The target was a MarR family transcriptional regulator from Ilyobacter, possibly one domain of it: MYKKEELTNLIIKFYNELSKCSIETSKELGSYDMQIKQFHYLTLIDKTPNMTSSELSEILNITKPSVTEIINKLTTLGCVYRGQSELDKRVFYIKLTEKGKKIVKLKELAAEKFAEERLDSLTDEEVNSFIKLFIKLFG

The starting binder was a nanobody, numbered here sequentially rather than by an antibody scheme: QVQLQESGGGLVQAGGSLRLSCKASGISVSRVLMTWYRQAPGKERELVALILPSGRIRTVDSVKGRFTISRDNVQNTVYLEMNNLKPEDTAVYYCNAFDVETFLDYWGQGTQVTVSS

The predicted pose of the binder on its target:
Amino acid sequence: MYKKEELTNLIIKFYNELSKCSIETSKELGSYDMQIKQFHYLTLIDKTPNMTSSELSEILNITKPSVTEIINKLTTLGCVYRGQSELDKRVFYIKLTEKGKKIVKLKELAAEKFAEERLDSLTDEEVNSFIKLFIKLFG
Amino acid sequence: QVQLQESGGGLVQAGGSLRLSCKASGISVSRVLMTWYRQAPGKERELVALILPSGRIRTVDSVKGRFTISRDNVQNTVYLEMNNLKPEDTAVYYCNAFDVETFLDYWGQGTQVTVSS
């Protein structure tokens, strides 16, 4: 009973520390004020090589003018650019910039920061023990 | 809840063929973006082929004409048909499902493909 309460409090603390890393990473990437929908659009572009405006309109079930406005805003934020098709120069793809690629990896980058900051004070043996327990719980 | 299980990997001679399967449970393969990735030792994971909820497919240039992604909605399974295999195709192949409504993705455990000369 009371071991469960102690563990719950530790999990909350773990969550708070990871959340701090996520906030710091988001500020470093210049994405802190970004809307959640903009993150979703970048993620979809990353997962669909050579995305076109028509495909984005179809997948999201929104109008092509709305897609154009979304892409213009993401371009202004420095997250996407248009690449021209080498096979058909009338075709343009929506591509991520290096900034955009980093933003879509926010979760991974935040977890790396957390591991560097929180686990660095542990011995190699302690880190191995932590990994074993983590695998047992999640793995 | 959502689980993806890859199968069909193995050892094959160069020029041979394999068919990978990714069986899904807890999610419908027809409602998500399904992707095959691969990762060779010491290299970053790379996209191989994908199929959109609409049924449209994409393959990367390095495997175009040799690999084909397909989907069976009844069996809730995605396939990767790999023909004319080359030693450079040796990797662990991973199935990924990306839900375009929740923006969550799920990974399988991977299946080893080894192509010998």
């Amino acid at each position: 009973m009371y071991k469960k309460e102690e563990l719950t409090n530790l999990i909350i603390k773990f969550y708070n520390e990871l959340s701090k890393c996520s906030i710091e990473t988001s500020k470093e990437l210049g994405s802190y004020d970004m809307q959640i929908k903009q993150f979703h659009y970048l993620t979809l572009i990353d997962k669909t090589p050579n995305m076109t405006s028509s495909e984005l309109s179809e997948i999201l079930n929104i109008t092509k003018p709305s897609v154009t406005e979304i892409i213009n805003k993401l371009t202004t934020l420095g997250c996407v650019y248009r690449g021209q098709s080498e096979l058909d120069k009338r075709v343009f793809y929506i591509k991520l910039t290096e900034k955009g690629k980093k933003i879509v990896k926010l979760k991974e980058l935040a977890a790396e920061k957390f591991a560097e900051e929180r686990l660095d004070s542990l011995t190699d043996e302690e880190v191995n023990s932590f990994i074993k327990l983590f695998i047992k719980l999640f793995g | 809840q959502v689980q993806l299980q890859e199968s069909g990997g193995g050892l094959v001679q160069a020029g041979g063929s394999l068919r990978l399967s990714c069986k899904a449970s807890g999610i419908s393969v027809s409602r998500v973006l399904m992707t095959w990735y691969r990762q060779a030792p010491g290299k970053e994971r790379e996209l191989v082929a994908l199929i959109l909820p609409s049924g449209r497919i994409r393959t990367v240039d390095s495997v175009k004409g040799r690999f084909t992604i397909s989907r069976d909605n009844v069996q809730n399974t995605v396939y990767l048909e790999m023909n004319n295999l080359k030693p450079e195709d040796t990797a662990v192949y991973y199935c990924n499902a990306f839900d375009v409504e929740t923006f969550l993705d799920y990974w399988g455990q991977g299946t080893q493909v080894t192509v010998s000369s």

The site comprised helical target residues, among them His40, Thr43, Leu44, Lys47, Glu55 and Ile59, and a loop containing Thr48, Pro49 and Asn50. The nanobody's CDR3 lay along the stretch from His40 to Lys47, CDR2 met the loop and Glu55, and both reached Ile59. All structures and binding outcomes described here were computed, and none was measured.

## Round 1: Asp105Met

The first substitution, Asp105Met, replaced a CDR3 aspartate that formed a salt bridge with the target's Lys47. Predicted affinity was far lower, and the model could not place the variant reliably. Methionine has no charge to offer lysine, so the lost ion pair was the likely cause.

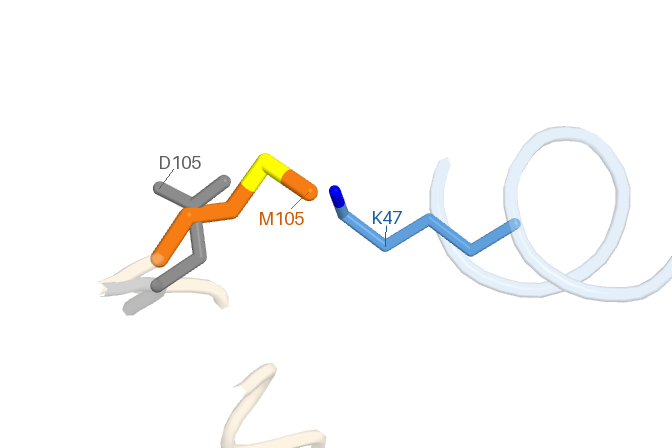
Asp105Met laid onto the earlier design's pose near the target's Lys47, with the old side chain gray, the new one orange and target residues blue. Each close-up shows one of several predicted models, with close polar atoms joined by dashes; the discussion ignores those that don't recur across predictions.

## Round 2: Leu50Ile and Leu52Ile

Two CDR2 leucines became isoleucines: Leu50 had rested on the target's Thr48, and Leu52 on its Ile59. Predicted affinity was essentially unchanged, and the starting design stayed. Ile52 still met Ile59, while Ile50 only grazed Lys47 and Thr48. The binder's Arg58 gained packing and a backbone hydrogen bond with the target's Asn50, so small gains and losses may have cancelled.

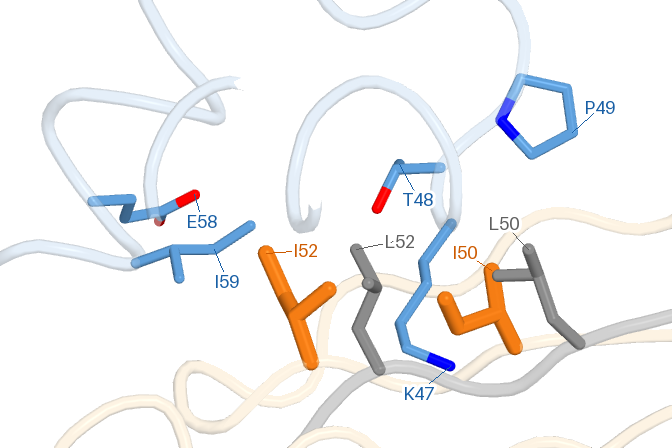
Leu50Ile and Leu52Ile with the target's Lys47, Thr48, Pro49, Glu58 and Ile59.

## Round 3: Leu33Gln and Asp105Gln

Leu33Gln changed a CDR1 residue that brushed the target's Lys47 and Thr48, and Asp105Gln changed the salt-bridge partner of Lys47. The variant was much less likely to bind, by the model, and had no dependable pose. Glutamine can hydrogen bond but is neutral. Losing the charge could have been enough, though the part played by Gln33 could not be separated.

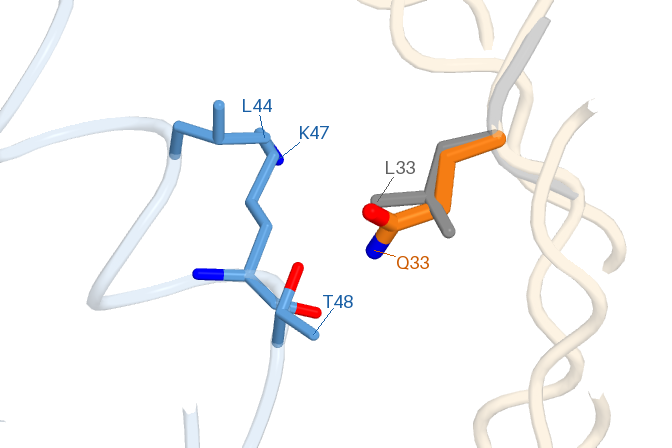
Leu33Gln laid onto the earlier design's pose, beside the target's Leu44, Lys47 and Thr48.

## Round 4: Asp105Glu

Asp105Glu lengthened the side chain facing the target's Lys47 by one methylene. The modelled interaction was about as strong as before, and aspartate was retained. Glu105 made the same salt bridge, suggesting that charge mattered more than exact reach, as might be expected opposite a flexible lysine.

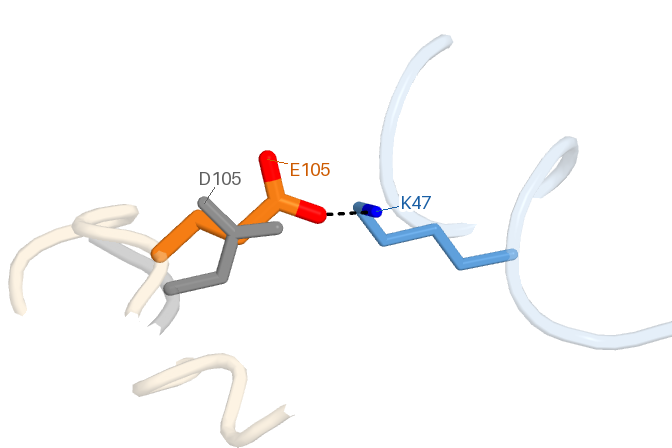
Asp105Glu with the target's Lys47.

## Round 5: Asp105Ser

Asp105Ser put a small hydroxyl side chain in place of the carboxylate paired with the target's Lys47. This was predicted to weaken binding sharply, and no convincing placement emerged. Methionine, glutamine and serine differ in size and polarity but are all neutral, which pointed to a need for negative charge here.

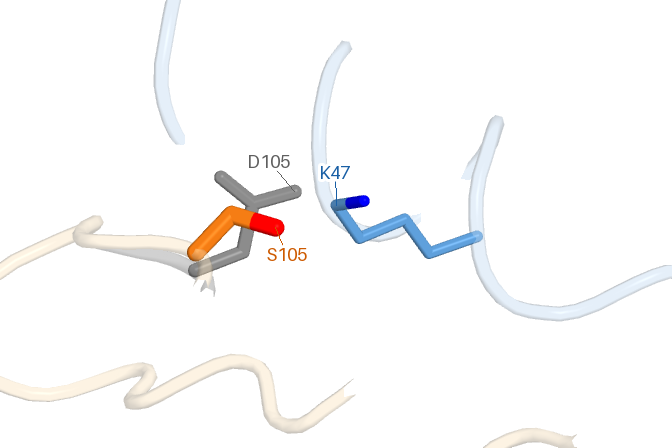
Ser105 from the Asp105Ser variant laid onto the earlier design's pose, near the target's Lys47.

## Round 6: Leu50Tyr and Ser54Tyr

Leu50Tyr and Ser54Tyr brought two aromatic rings into CDR2, where leucine had lain against the target's Thr48 and serine had just reached its Glu58. The variant was predicted to bind more weakly than the starting design, and its position on the target was uncertain. Added bulk may have kept CDR2 from seating, but either tyrosine could have been responsible.

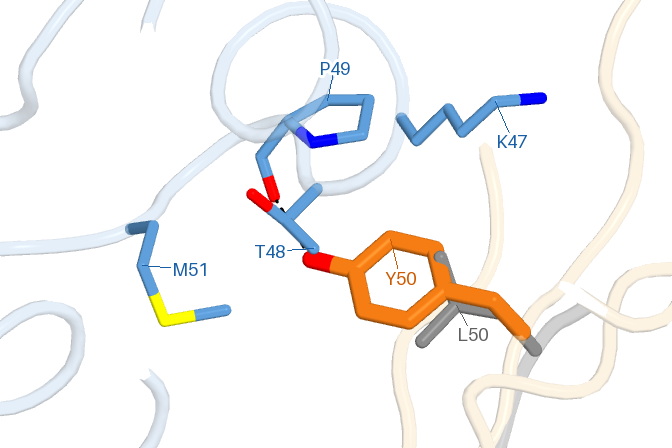
Leu50Tyr with the target's Lys47, Thr48, Pro49 and Met51.

## Round 7: Phe103Arg

In CDR3, Phe103Arg replaced a ring that leaned on the target's His40. The modelled interaction got weaker, with no pose secure enough to read contacts from. An aromatic face probably suited the histidine better than a flexible cation, particularly with the target's positively charged Lys37 nearby.

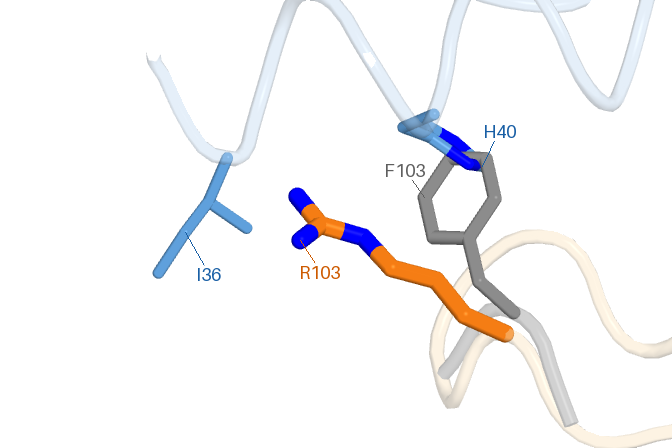
Phe103Arg with the target's Ile36 and His40.

## Round 8: Leu33Phe and Phe98Arg

Leu33Phe enlarged the CDR1 residue on the fringe of the target's Lys47 and Thr48. Phe98Arg changed the CDR3 ring lying across the target's Thr43, Leu44 and Lys47. Together they lowered predicted affinity greatly, and the model settled on no clear complex. Arginine would bring positive charge to a largely nonpolar patch beside a lysine, a plausible cause, although Phe33 may have contributed.

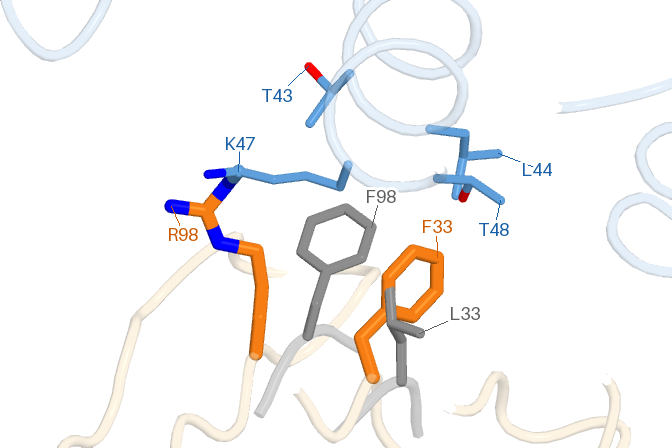
Phe98Arg and Leu33Phe with the target's Thr43, Leu44, Lys47 and Thr48.

## Round 9: Arg56Leu and Arg58Tyr

Arg56Leu and Arg58Tyr replaced two CDR2 arginines. Both had formed salt bridges with the target's Glu55, and Arg58 had also hydrogen bonded to the backbone of its Pro49. By the model, the variant was far less likely to bind, and it could not be docked with confidence. Leaving Glu55 without either positive partner was the probable reason, though the cost could not be divided between them.

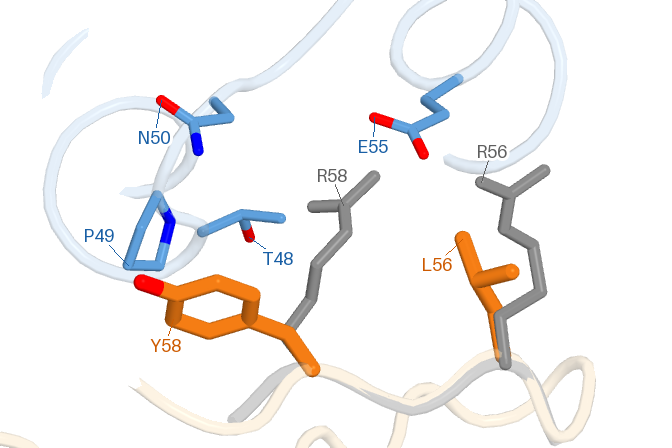
Arg58Tyr and Arg56Leu laid onto the earlier design's pose, with the target's Thr48, Pro49, Asn50 and Glu55.

## Round 10: Arg58Lys and Phe103Tyr

Arg58Lys changed the residue linking the target's Glu55 and Pro49 backbone, and Phe103Tyr added a hydroxyl to the ring on its His40. The pair was predicted to strengthen binding, and this became the best design so far.

Lys58 kept both of arginine's interactions, added a hydrogen bond to the backbone of the target's Asn50, and packed against Thr48 and Glu55. Tyr103 stayed on His40. Lysine's compact charged tip may have fitted the loop better, but neither substitution was tested alone.

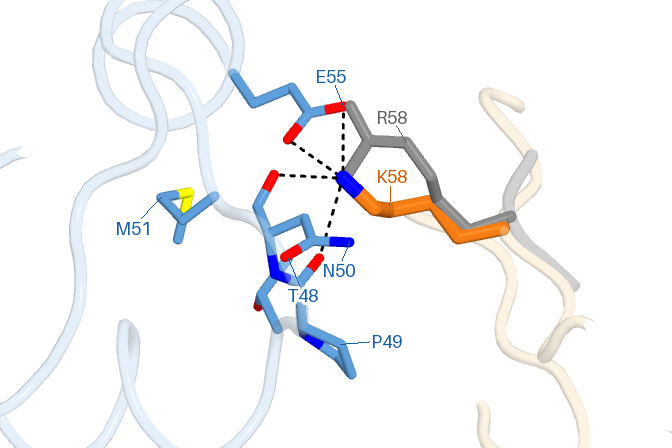
Arg58Lys with the target's Thr48, Pro49, Asn50, Met51 and Glu55.

## Round 11: Leu33Phe and Tyr103Gly

With Lys58 and Tyr103 now in the design, Leu33Phe was combined with Tyr103Gly. The leucine had skimmed the target's Lys47 and Thr48, and the tyrosine had covered its His40. Predicted affinity was lower than for the best design so far.

Phe33 reached the target's Leu44 and Ile59, while the binder's Val100 shifted from Ile59 to Leu44. Gly103 made no consistent contact. Losing the ring on His40 probably hurt, and Phe33 may simply have displaced Val100.

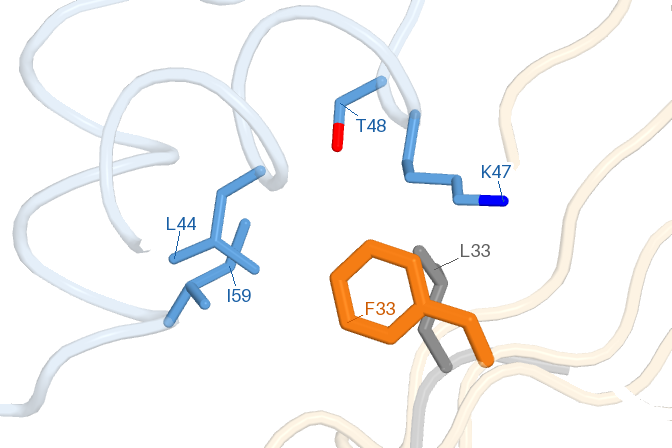
Leu33Phe with the target's Leu44, Lys47, Thr48 and Ile59.

## Round 12: Leu50Phe and Phe98Leu

Leu50Phe altered a residue now only loosely touching the target's Lys47, Thr48 and Pro49, and Phe98Leu altered the ring spanning its Thr43, Leu44 and Lys47. The model predicted weaker binding.

Leu98 held on to Lys47 alone. The binder's Phe50 and Leu33 both packed against Thr48, but its Lys58 lost that contact and the hydrogen bond to Pro49. Both thinner coverage of the helix and crowding at the loop could have contributed.

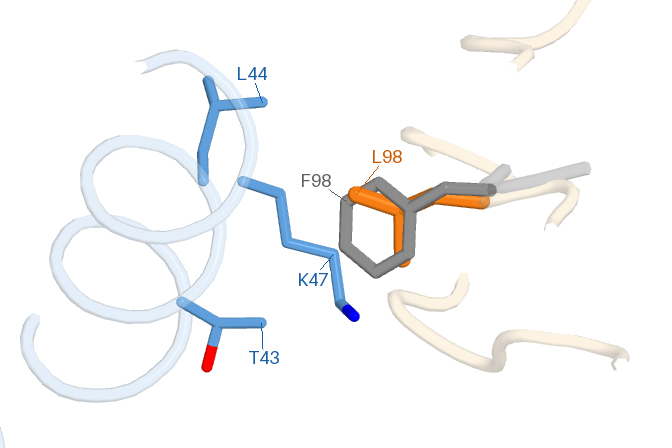
Phe98Leu with the target's Thr43, Leu44 and Lys47.

## Round 13: Leu50Trp

Leu50Trp was made alone, at the position lightly touching the target's Lys47, Thr48 and Pro49. The variant was less likely to bind, by the model. Trp50 packed against Thr48 and Pro49, and the binder's Leu33 gained Thr48, yet Lys58 again lost its Thr48 contact and Pro49 hydrogen bond. A large ring here appeared to make its contacts at the expense of the binder's lysine.

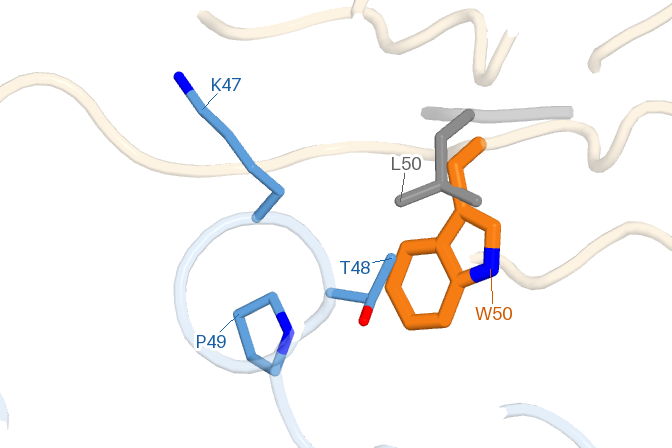
Leu50Trp with the target's Lys47, Thr48 and Pro49.

## Round 14: Leu52His

Leu52His placed a polar ring where leucine now lay against the target's Glu55 and Ile59. Predicted affinity fell. His52 touched the same two residues, and the binder's Asp105 gained packing with Lys47, while its Lys58 lost contact with Thr48. These modest shifts explained little, but histidine was probably a poorer partner for the nonpolar Ile59.

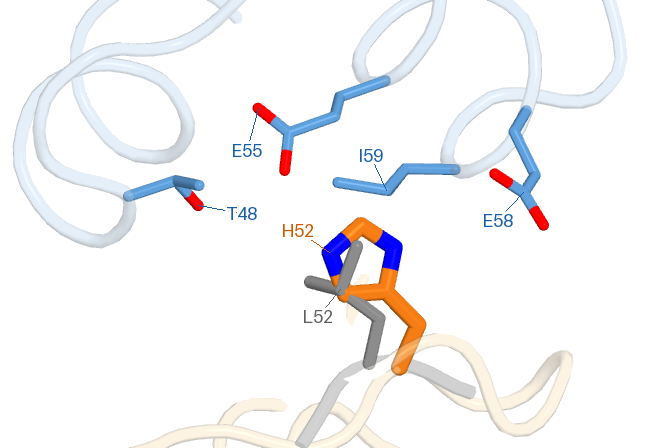
Leu52His with the target's Thr48, Glu55, Glu58 and Ile59.

## Round 15: Phe98Met

Phe98Met exchanged the ring over the target's Thr43, Leu44 and Lys47 for a flexible hydrophobic chain. The substitution was predicted to weaken binding. Met98 nevertheless reached all three residues, the binder's Tyr37 gained a hydrogen bond to Lys47, and Tyr103 picked up Leu44. The contacts did not account for the decline; perhaps a flat, rigid ring fitted the helix more closely.

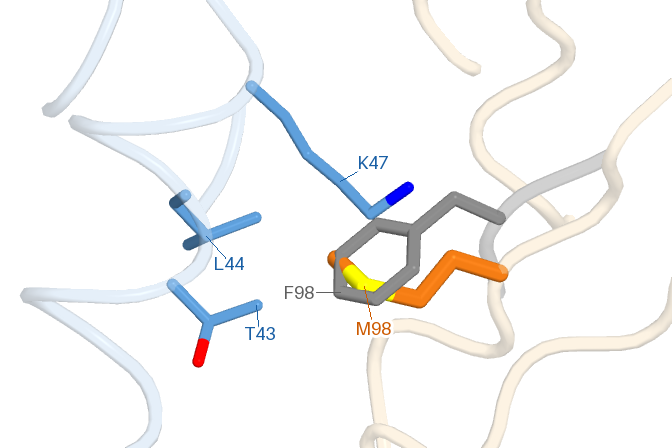
Phe98Met with the target's Thr43, Leu44 and Lys47.

## Round 16: Leu50Ile and Arg56Tyr

Leu50Ile, at the margin of the target's Lys47, Thr48 and Pro49, came with Arg56Tyr. In the best design so far, Arg56 lay along the target's Glu55 and formed a salt bridge with its Glu58. The modelled interaction got much weaker, and no trustworthy pose was found. Since Ile50 had been tolerated in round 2, albeit in another background, suspicion fell on losing the positive charge beside two glutamates.

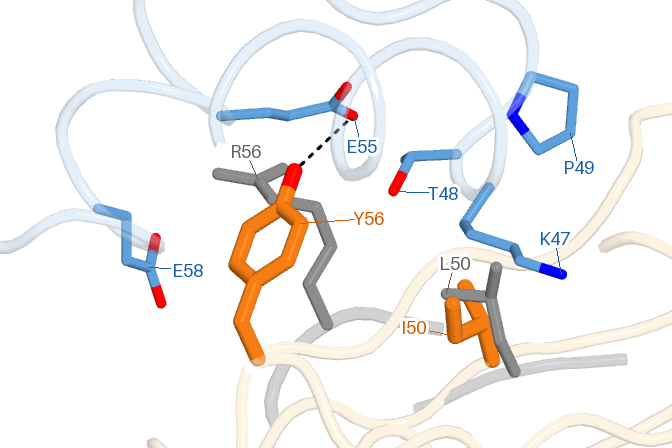
Arg56Tyr and Leu50Ile with the target's Lys47, Thr48, Pro49, Glu55 and Glu58.

## Round 17: Leu50Pro and Phe98Tyr

Leu50Pro changed the leucine skirting the target's Lys47, Thr48 and Pro49, while Phe98Tyr added a hydroxyl to the ring on its Thr43, Leu44 and Lys47. The variant was predicted to bind more tightly, and both substitutions were carried forward.

Tyr98 preserved the ring's contacts and added packing and a hydrogen bond with the target's His40. Pro50 sat against the target's Pro49. In the binder's framework, Tyr37 hydrogen bonded to the target's Lys47, Leu47 packed against that lysine, and Glu44 formed a salt bridge with the target's Lys105. A compact proline and a polar-tipped ring may have let the surfaces close further, though their separate effects were unknown.

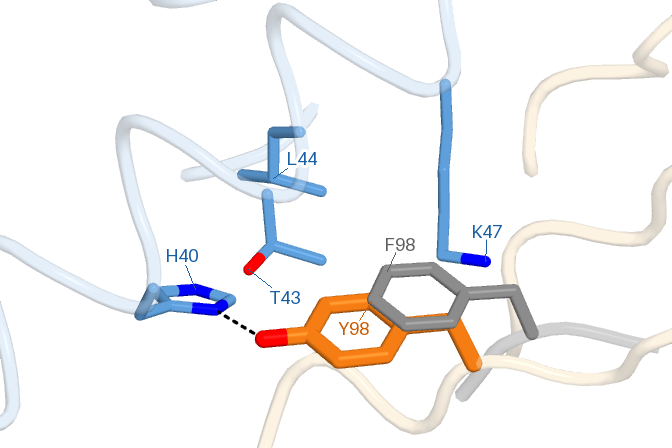
Phe98Tyr with the target's His40, Thr43, Leu44 and Lys47.

## Round 18: Leu52Phe

On that new background, Leu52Phe enlarged the CDR2 side chain resting on the target's Glu55 and Ile59. Predicted affinity was higher, and the substitution was kept. Phe52 retained both contacts and extended to the target's Thr48. The binder's Leu33 also gained Ile59, and its Leu47 gained Thr48. A larger nonpolar ring seemed to fill this space better than leucine, without the polarity of histidine.

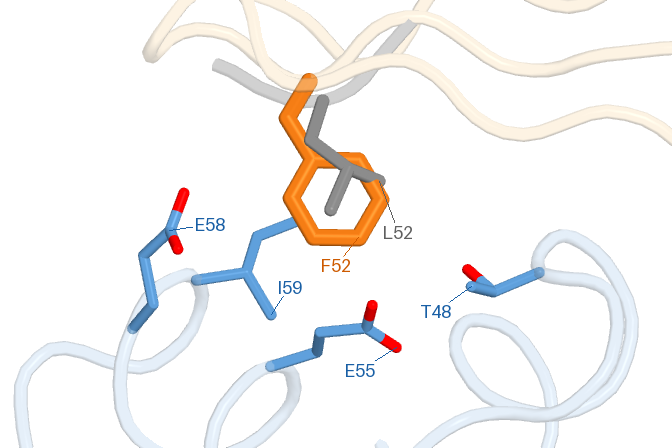
Leu52Phe with the target's Thr48, Glu55, Glu58 and Ile59.

## The resulting design

The best design overall carried Leu50Pro, Leu52Phe, Arg58Lys, Phe98Tyr and Phe103Tyr: QVQLQESGGGLVQAGGSLRLSCKASGISVSRVLMTWYRQAPGKERELVAPIFPSGRIKTVDSVKGRFTISRDNVQNTVYLEMNNLKPEDTAVYYCNAYDVETYLDYWGQGTQVTVSS

It was predicted to bind far more tightly than the starting nanobody, although confidence in its modelled interface was only moderate.

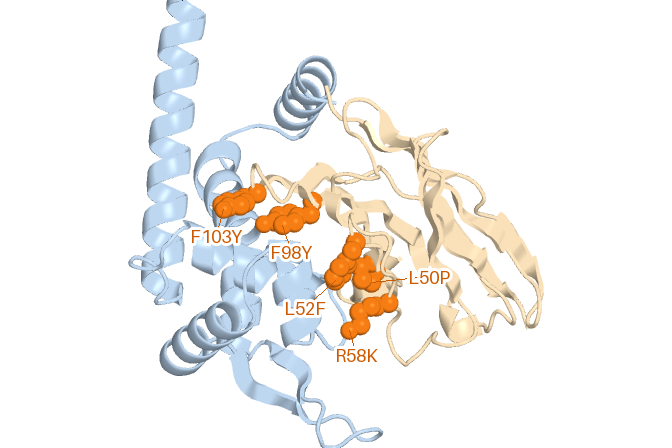
The whole final complex, with the target pale blue, the binder pale orange and side chains that differ from the start as orange spheres.

## What the target wants from a binder

The predictions favored charge matching on both sides of the site. The target's Lys47 called for an acid at binder position 105, either aspartate or glutamate. Its Glu55 and Glu58 were best met by positive residues at binder positions 56 and 58, with Lys58 also hydrogen bonding to the loop backbone.

Between these charges, the model preferred aromatic rings at binder positions 98 and 103, covering the target helix from Ile36 to Lys47, and phenylalanine at 52, against the target's Thr48, Glu55 and Ile59. Position 50 did best with a compact side chain. Support for Pro50, Lys58, Tyr98 and Tyr103 came only from paired substitutions.

The predictions argued against neutralizing position 105 or the CDR2 positive charges, replacing the CDR3 rings with charged, small or flexible residues, and putting histidine at 52. They also disfavored large rings at 50, where extra packing could cost the neighboring Lys58 a hydrogen bond.